User: How can a binder cover a greasy patch on a helical protein while also satisfying the acidic and polar groups around it? The target is a bacterial chemotaxis protein, and the binder is an 89-residue minibinder.

Target: MTDENRKIWERISSYAEEALKDIDPQKTQVSVQLDALRPVMNEIAAEKGMSLEDVFILYMDLASEAAVEAEAKFQAEMGEEGQGFSGRANSL

Starting binder: SRRRELERKLREIERLLREFARLIEESGSARAVSRESVERLRRLIAEVMFEDPELADEVGRIFFAAMRSPAGRAIYRFDGGPLNMAPAN

Predicted complex (target, then binder):
């Protein structure tokens, strides 16, 4: 994940943590969660010259990359498995 | 109509997810699913989710139910962050 993309992911994630702090994402309608995230995604879309849909797609990809990176760091600390992490391992 | 077009996109999302599951089951590998097909799925989801709240909720049920399967997790990994919605039981 690039430094620019990491900042985007952290910005959306931090915003989401506060905006959705009182709900269970597994029990809350997607439309409600999406509406809560529209402000931060619209800000990024305007700043980067992207559509809202493109920002959403980027966030989905970044969340997946972050999960792969977190798993890789955990496994490296345990001493085995040390394969590098690329979009190939996460996407097809 | 706009609604009819969005419903067609929803059916295509369902078809792609079924095809991905079939390909992965038959081959034993997520590599059987082309990158191009995954990119098409992402675009369709985004196009529906932002246009109609009712259809967004339906996409969420279909997509995230599929992502809880081994086939779905091979394509995308959502680790409990935002938009990780449980399906209706």
């Amino acid at each position: 994940m690039t430094d620019e993309n990491r900042k985007i992911w952290e910005r959306i994630s931090s915003y989401a943590e506060e905006a959705l702090k009182d709900i269970d994402p597994q029990k809350t309608q997607v439309s409600v969660q999406l509406d809560a995230l529209r402000p931060v995604m619209n800000e990024i879309a305007a700043e980067k010259g992207m559509s809202l849909e493109d920002v959403f797609i980027l966030y989905m990809d970044l969340a997946s990359e972050a999960a792969v990176e977190a798993e890789a760091k955990f496994q490296a600390e345990m001493g085995e498995e040390g394969q590098g992490f690329s979009g190939r391992a996460n996407s097809l | 109509s706009r609604r009819r077009e969005l419903e067609r996109k929803l059916r295509e999302i369902e078809r792609l997810l079924r095809e991905f599951a079939r390909l992965i089951e038959e081959s034993g590998s997520a590599r059987a699913v082309s990158r191009e097909s995954v990119e098409r799925l992402r675009r369709l989801i985004a196009e529906v989710m932002f246009e109609d709240p009712e259809l967004a909720d339906e996409v969420g049920r279909i997509f995230f139910a599929a992502m809880r399967s081994p086939a779905g997790r091979a394509i995308y990994r959502f680790d409990g962050g935002p938009l990780n919605m449980a399906p209706a039981n």

Reply: It must bury nonpolar surface without crowding it or leaving polar groups unpaired. Every structure and binding outcome here is computed rather than measured.

User: The first trial changes binder Met85, a loop residue resting on target Gln33, to Phe. Would that strengthen the grip?

Reply: Yes, predicted binding strengthens greatly. Phe85 reaches target Val30 and Phe56, which plausibly suit its nonpolar ring, and the loop gains backbone hydrogen bonds to target Tyr59 and Ser64. This becomes the working design.

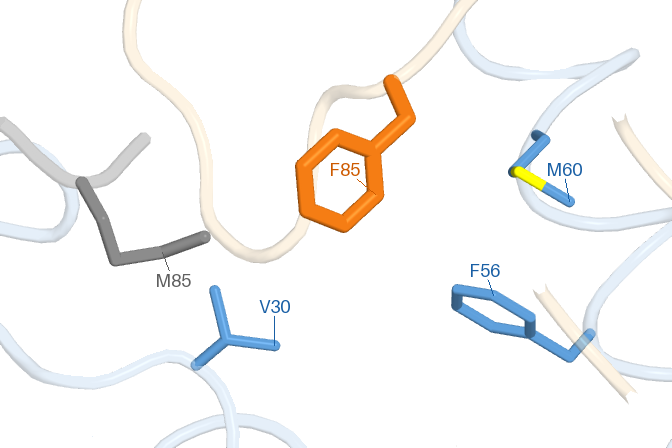
Met85 to Phe near target Val30, Phe56 and Met60, with the old side chain gray, the new orange and target residues blue. In every panel, a dashed line is a polar contact in that particular model; the text goes by what most predictions agree on, which may be fewer bonds.

User: If binder Phe78, lying against target Gln26, becomes Gln, which way does binding move?

Reply: Sharply downward, in the prediction. Gln78 makes a backbone hydrogen bond to target Ser64, but the binder shifts and its loop loses contacts with target Leu20, Gln33 and Tyr59, which may explain the drop.

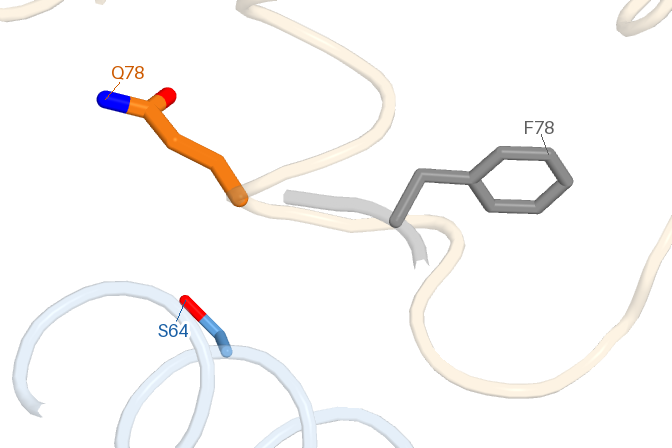
Phe78 to Gln beside target Ser64.

User: Binder Pro87 has a backbone hydrogen bond to target Ser64. Would binding suffer with Gln there?

Reply: Yes, predicted binding suffers badly. Gln87 only grazes target Pro25 and Gln26, the binder shifts, and the same loop contacts disappear. Proline's rigidity probably helps shape this loop.

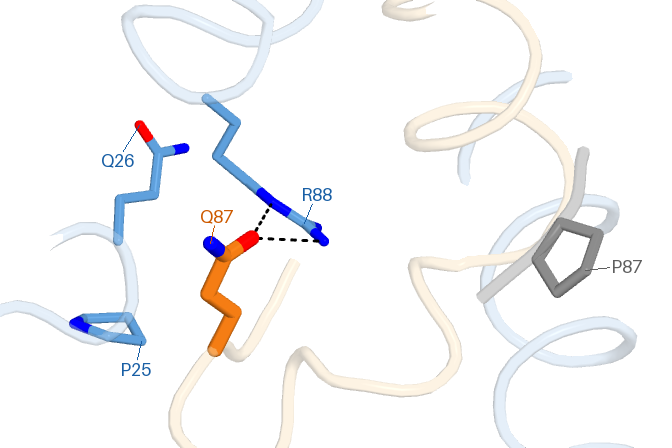
Pro87 to Gln near target Pro25, Gln26 and Arg88.

User: Binder Phe50 contacts target Leu34, Met41, Leu52, Glu53 and Phe56, while binder Phe78 and, faintly, Phe64 touch target Gln26. Is binding better with Phe50 to Leu, Phe64 to Arg and Phe78 to Met?

Reply: Yes, it is predicted to be better, and all three join the working design. In a shifted pose, Leu50 keeps those neighbours except Met41 and adds a backbone hydrogen bond to target Arg38. Arg64 bonds to the backbone of target Pro25, and Met78 makes a backbone bond with target Ser64. No single change can take the credit.

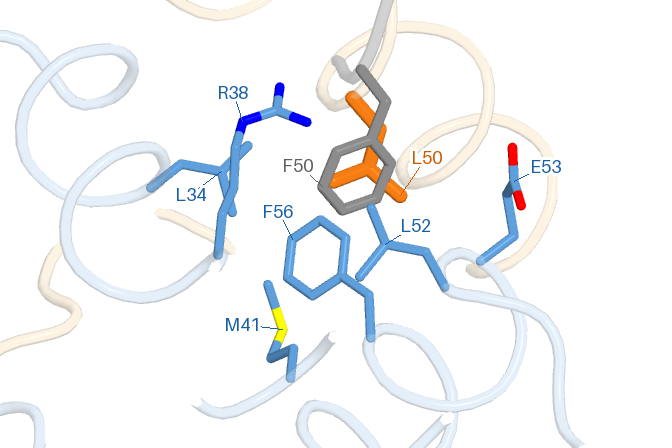
Phe50 to Leu among target Leu34, Arg38, Met41, Leu52, Glu53 and Phe56.

User: Binder Arg42 lies across target Ile57 and Met60 and forms a salt bridge with Asp61. Does Lys there favour complex formation or disfavour it?

Reply: Neither, in the model. Lys42 keeps all three partners, so a long, positive side chain seems sufficient. Arg42 stays.

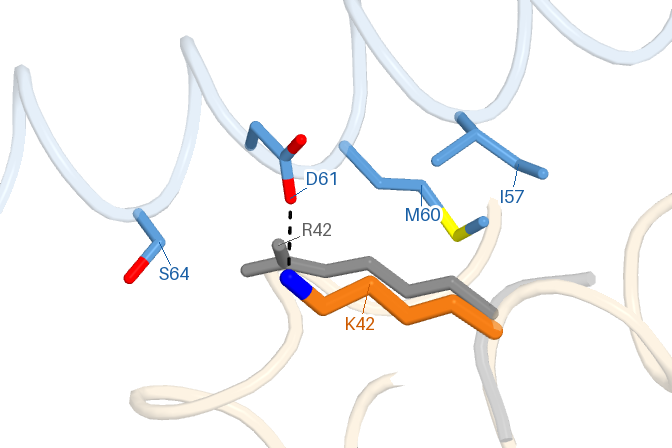
Arg42 to Lys near target Ile57, Met60 and Asp61.

User: Binder Ala46 touches target Glu53, Phe56 and Ile57; binder Asp57 hydrogen-bonds to target Gln29, Val30 and Ser31; binder Ala86 meets target Leu20 and Pro25. Would Ala46 to Gly, Asp57 to Glu and Ala86 to Ser tighten the grip?

Reply: No, the predicted grip is far weaker. Gly46 hardly reaches the target, Glu57 keeps most of the bonds, and Ser86 retains only Leu20. Glycine may cost packing and helix stability, but its effect is not isolated.

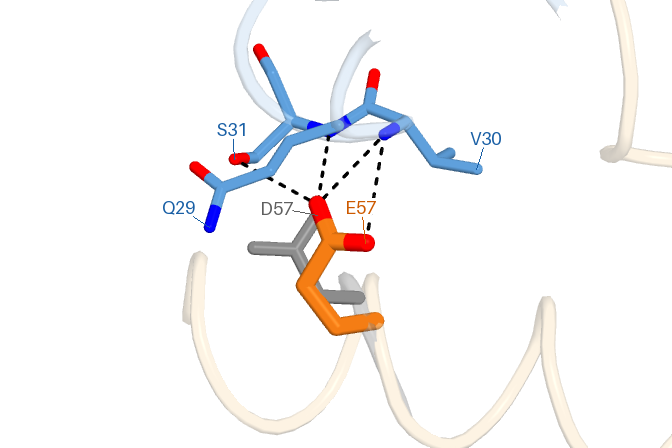
Asp57 to Glu beside target Gln29, Val30 and Ser31.

User: Binder Met49 sits against target Val30, Leu34 and Phe56. Binder Asp79 skims target Met60 and Ser64, and binder Leu83 skims target Val30. Where does binding go with Met49 to Phe, Asp79 to Glu and Leu83 to Met?

Reply: Steeply downward, as computed. Phe49 keeps the same partners, Glu79 brushes Met60, and Met83 has no lasting contact. Packing elsewhere on target Ser31, Tyr59 and Met60 is lost, perhaps because the ring fits differently, though any of the changes could contribute.

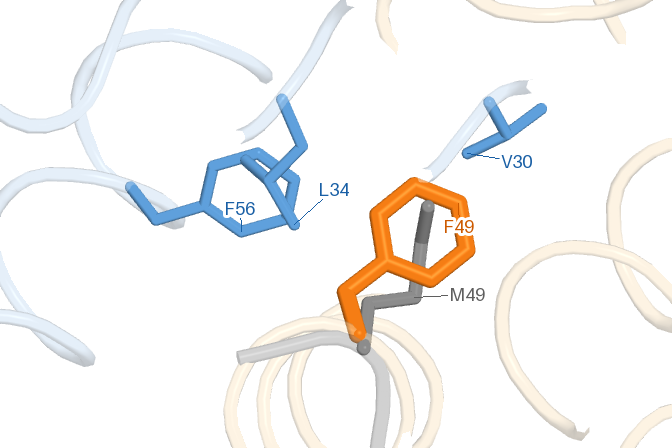
Met49 to Phe against target Val30, Leu34 and Phe56.

User: Binder Arg42 pairs with target Asp61, binder Ala56 touches target Ser31, and binder Leu83 grazes target Val30. Would binding suffer with Arg42 to Met, Ala56 to Lys and Leu83 to Met?

Reply: Yes, severely, in a prediction that yields no reliable arrangement of the complex. Methionine cannot form the salt bridge, which is one possible cause.

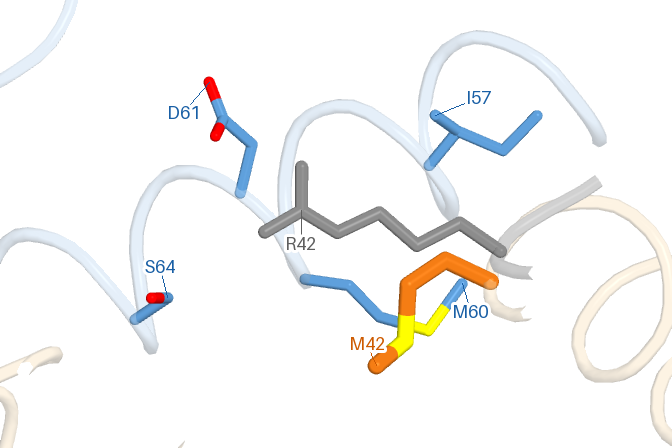
Arg42 to Met near target Ile57, Met60 and Asp61.

User: Binder Phe85 now contacts target Gln33, Leu34, Leu37, Phe56 and Tyr59. Does Arg there bind better?

Reply: No, predicted binding is about the same. The pose shifts and Arg85 rests on target Leu20. The loop apparently has another way to settle, so the ring is not essential, although Phe85 stays.

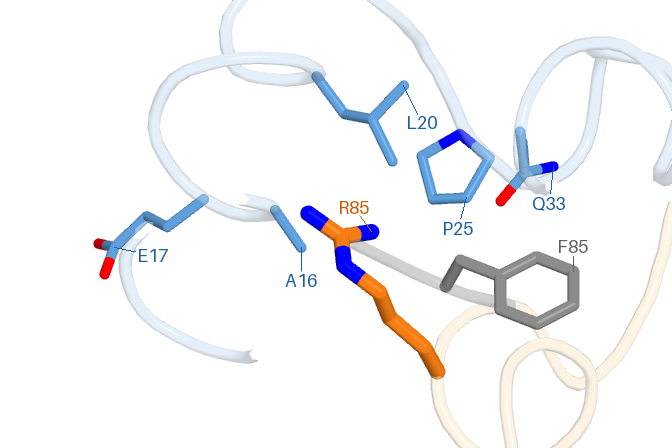
Phe85 to Arg near target Ala16, Glu17, Leu20, Pro25 and Gln33.

User: Is the complex favoured or disfavoured when binder Met49, against target Val30, Leu34 and Phe56, becomes Ile?

Reply: Strongly disfavoured, by prediction. Ile49 loses Val30, and binder Leu50 loses target Phe56. Methionine's flexible, unbranched chain may fit where branched or rigid ones struggle.

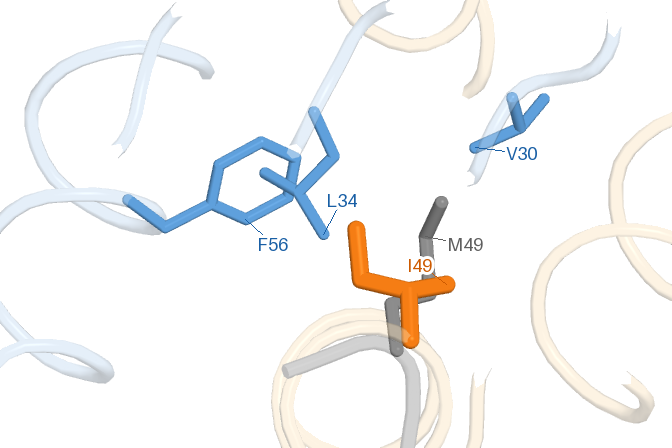
Met49 to Ile against target Val30, Leu34 and Phe56.

User: Binder Asp57 bonds to target Gln29 and Ser31 and the backbone of Val30 and Ser31. Would Gln strengthen that hold?

Reply: No, modelled binding weakens. Gln57 still touches Gln29 but keeps only the bond to Val30. A short carboxylate probably suits the exposed backbone amides at the start of this target helix.

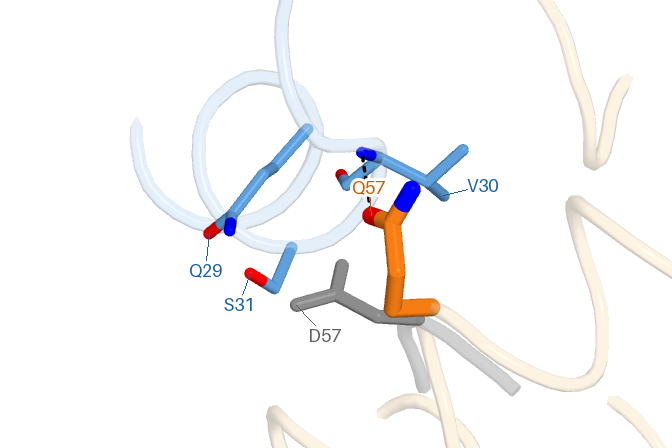
Asp57 to Gln beside target Gln29, Val30 and Ser31.

User: Suppose binder Pro53, just brushing target Ser31, becomes Asp. Which way does binding move?

Reply: Probably nowhere; the prediction stays flat. Asp53 rests on Ser31 but approaches target Asp35, so contact and repulsion may cancel. Pro53 stays.

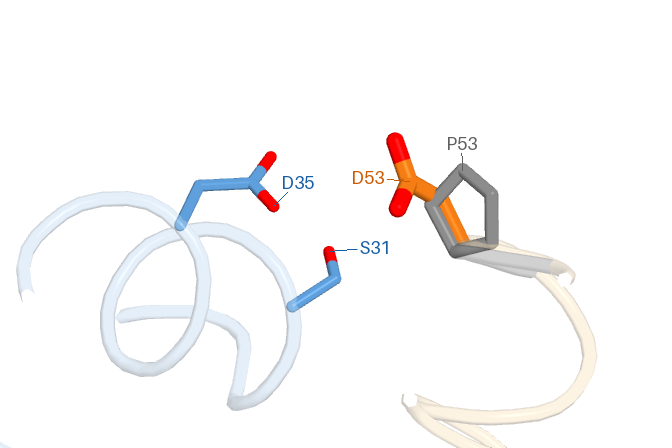
Pro53 to Asp near target Ser31 and Asp35.

User: Would binding suffer if binder Asp79, in light contact with target Met60 and Ser64, became Met?

Reply: No, predicted binding improves, and Met79 enters the working design. It only grazes Met60, so the contacts do not explain the gain. Removing a negative charge near an acidic target might help.

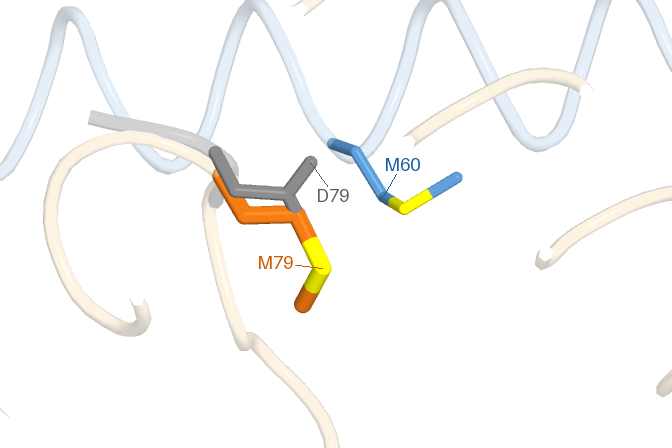
Asp79 to Met near target Met60.

User: Binder Ala46 touches target Glu53 and Ile57, binder Pro70 has no stable contact, and binder Ala88 skims target Gln26. Is binding better with Ala46 to Glu, Pro70 to Arg and Ala88 to Met?

Reply: No, it is predicted to be far worse, with no dependable placement of the binder. Glu46 could crowd the interface and repel Glu53, though this trial cannot separate the changes.

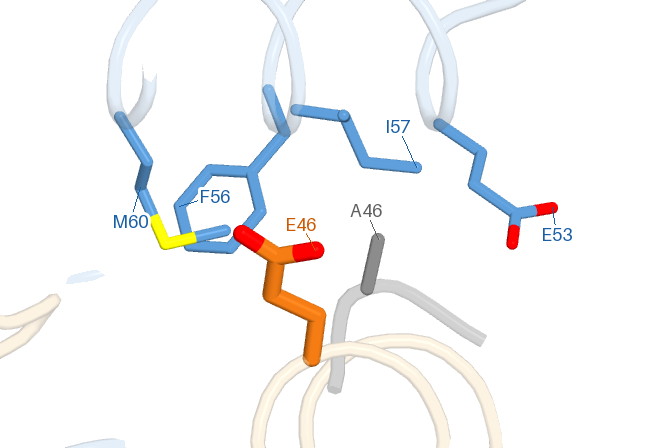
Ala46 to Glu among target Glu53, Phe56, Ile57 and Met60.

User: Binder Arg43 pairs with target Asp54 and touches Ile57. Binder Ala56 grazes target Val30 and Ser31, where binder Asp57 bonds. Do Arg43 to Leu, Ala56 to Tyr and Asp57 to Lys favour the complex?

Reply: They strongly disfavour it in the model, and no trustworthy pose emerges. A lost salt bridge, added bulk and a reversed charge are all plausible causes.

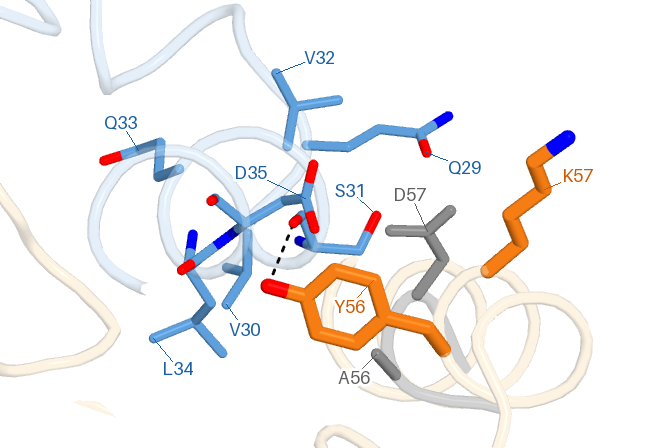
Asp57 to Lys and Ala56 to Tyr along target Gln29 through Asp35.

User: Binder Leu50 nestles among target Leu34, Leu52, Glu53 and Phe56. Would Ala there strengthen the grip?

Reply: No, the computed grip weakens greatly. Ala50 reaches only Phe56, the binder shifts, and its Arg43 loses the salt bridge to target Asp54. A methyl group seems too small for this hollow.

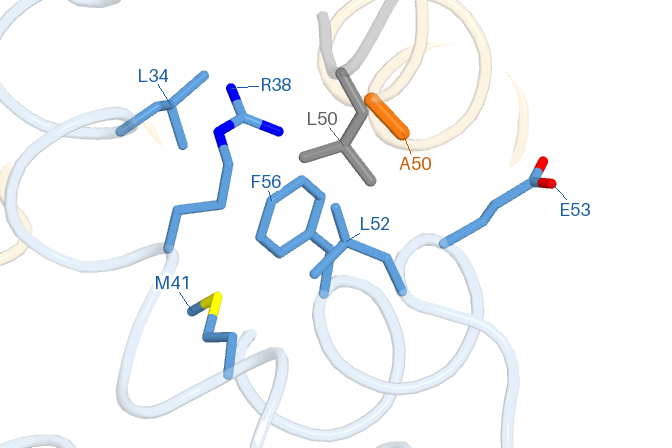
Leu50 to Ala among target Leu34, Leu52, Glu53 and Phe56.

User: If binder Ala46, against target Glu53 and Ile57, becomes Lys, where does binding go?

Reply: Far downward, the prediction suggests, with no credible pose. Lysine could in principle pair with Glu53, so its size is the likelier problem.

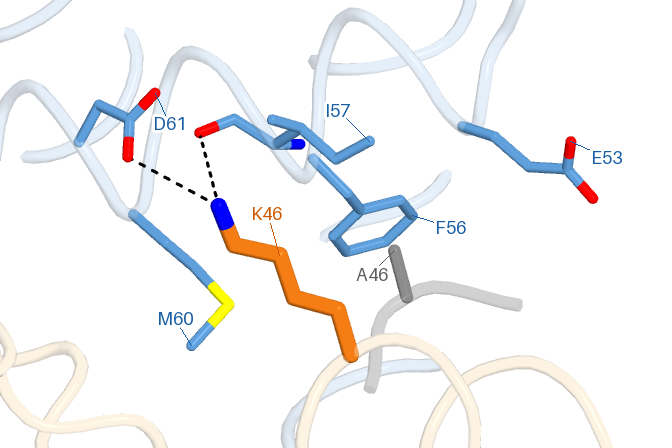
Ala46 to Lys among target Glu53, Phe56, Ile57, Met60 and Asp61.

User: Which design ranks best overall, and what does this target want?

Reply: The best carries Phe50 to Leu, Phe64 to Arg, Phe78 to Met, Asp79 to Met and Met85 to Phe, and is predicted to bind far better than the start.

Its sequence: SRRRELERKLREIERLLREFARLIEESGSARAVSRESVERLRRLIAEVMLEDPELADEVGRIFRAAMRSPAGRAIYRMMGGPLNFAPAN

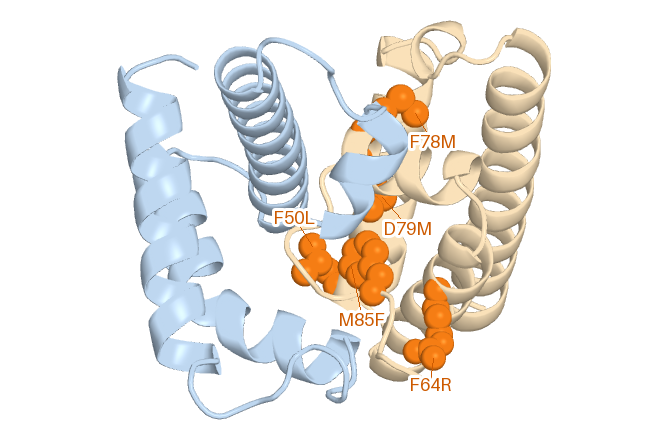
The whole complex, with the target pale blue, the binder pale orange and side chains that differ from the start as orange spheres.

The predictions favour an interface carried by the binder's second helix: small Ala46 against target Glu53 and Ile57, with flexible Met49 and bulky, nonpolar Leu50 over target Leu34 and Phe56. Positive side chains at binder positions 42 and 43 meet target Asp61 and Asp54, with Lys serving about as well as Arg at 42. On the third helix, binder Asp57 hydrogen-bonds to target Val30 and Ser31.

Elsewhere on the binder, they favour Pro at 87 and Met over Asp at 79, while positions 53 and 85 allow some latitude. They argue against long, charged residues at 46, Ile at 49, Ala at 50, and Gln at 57 or 78.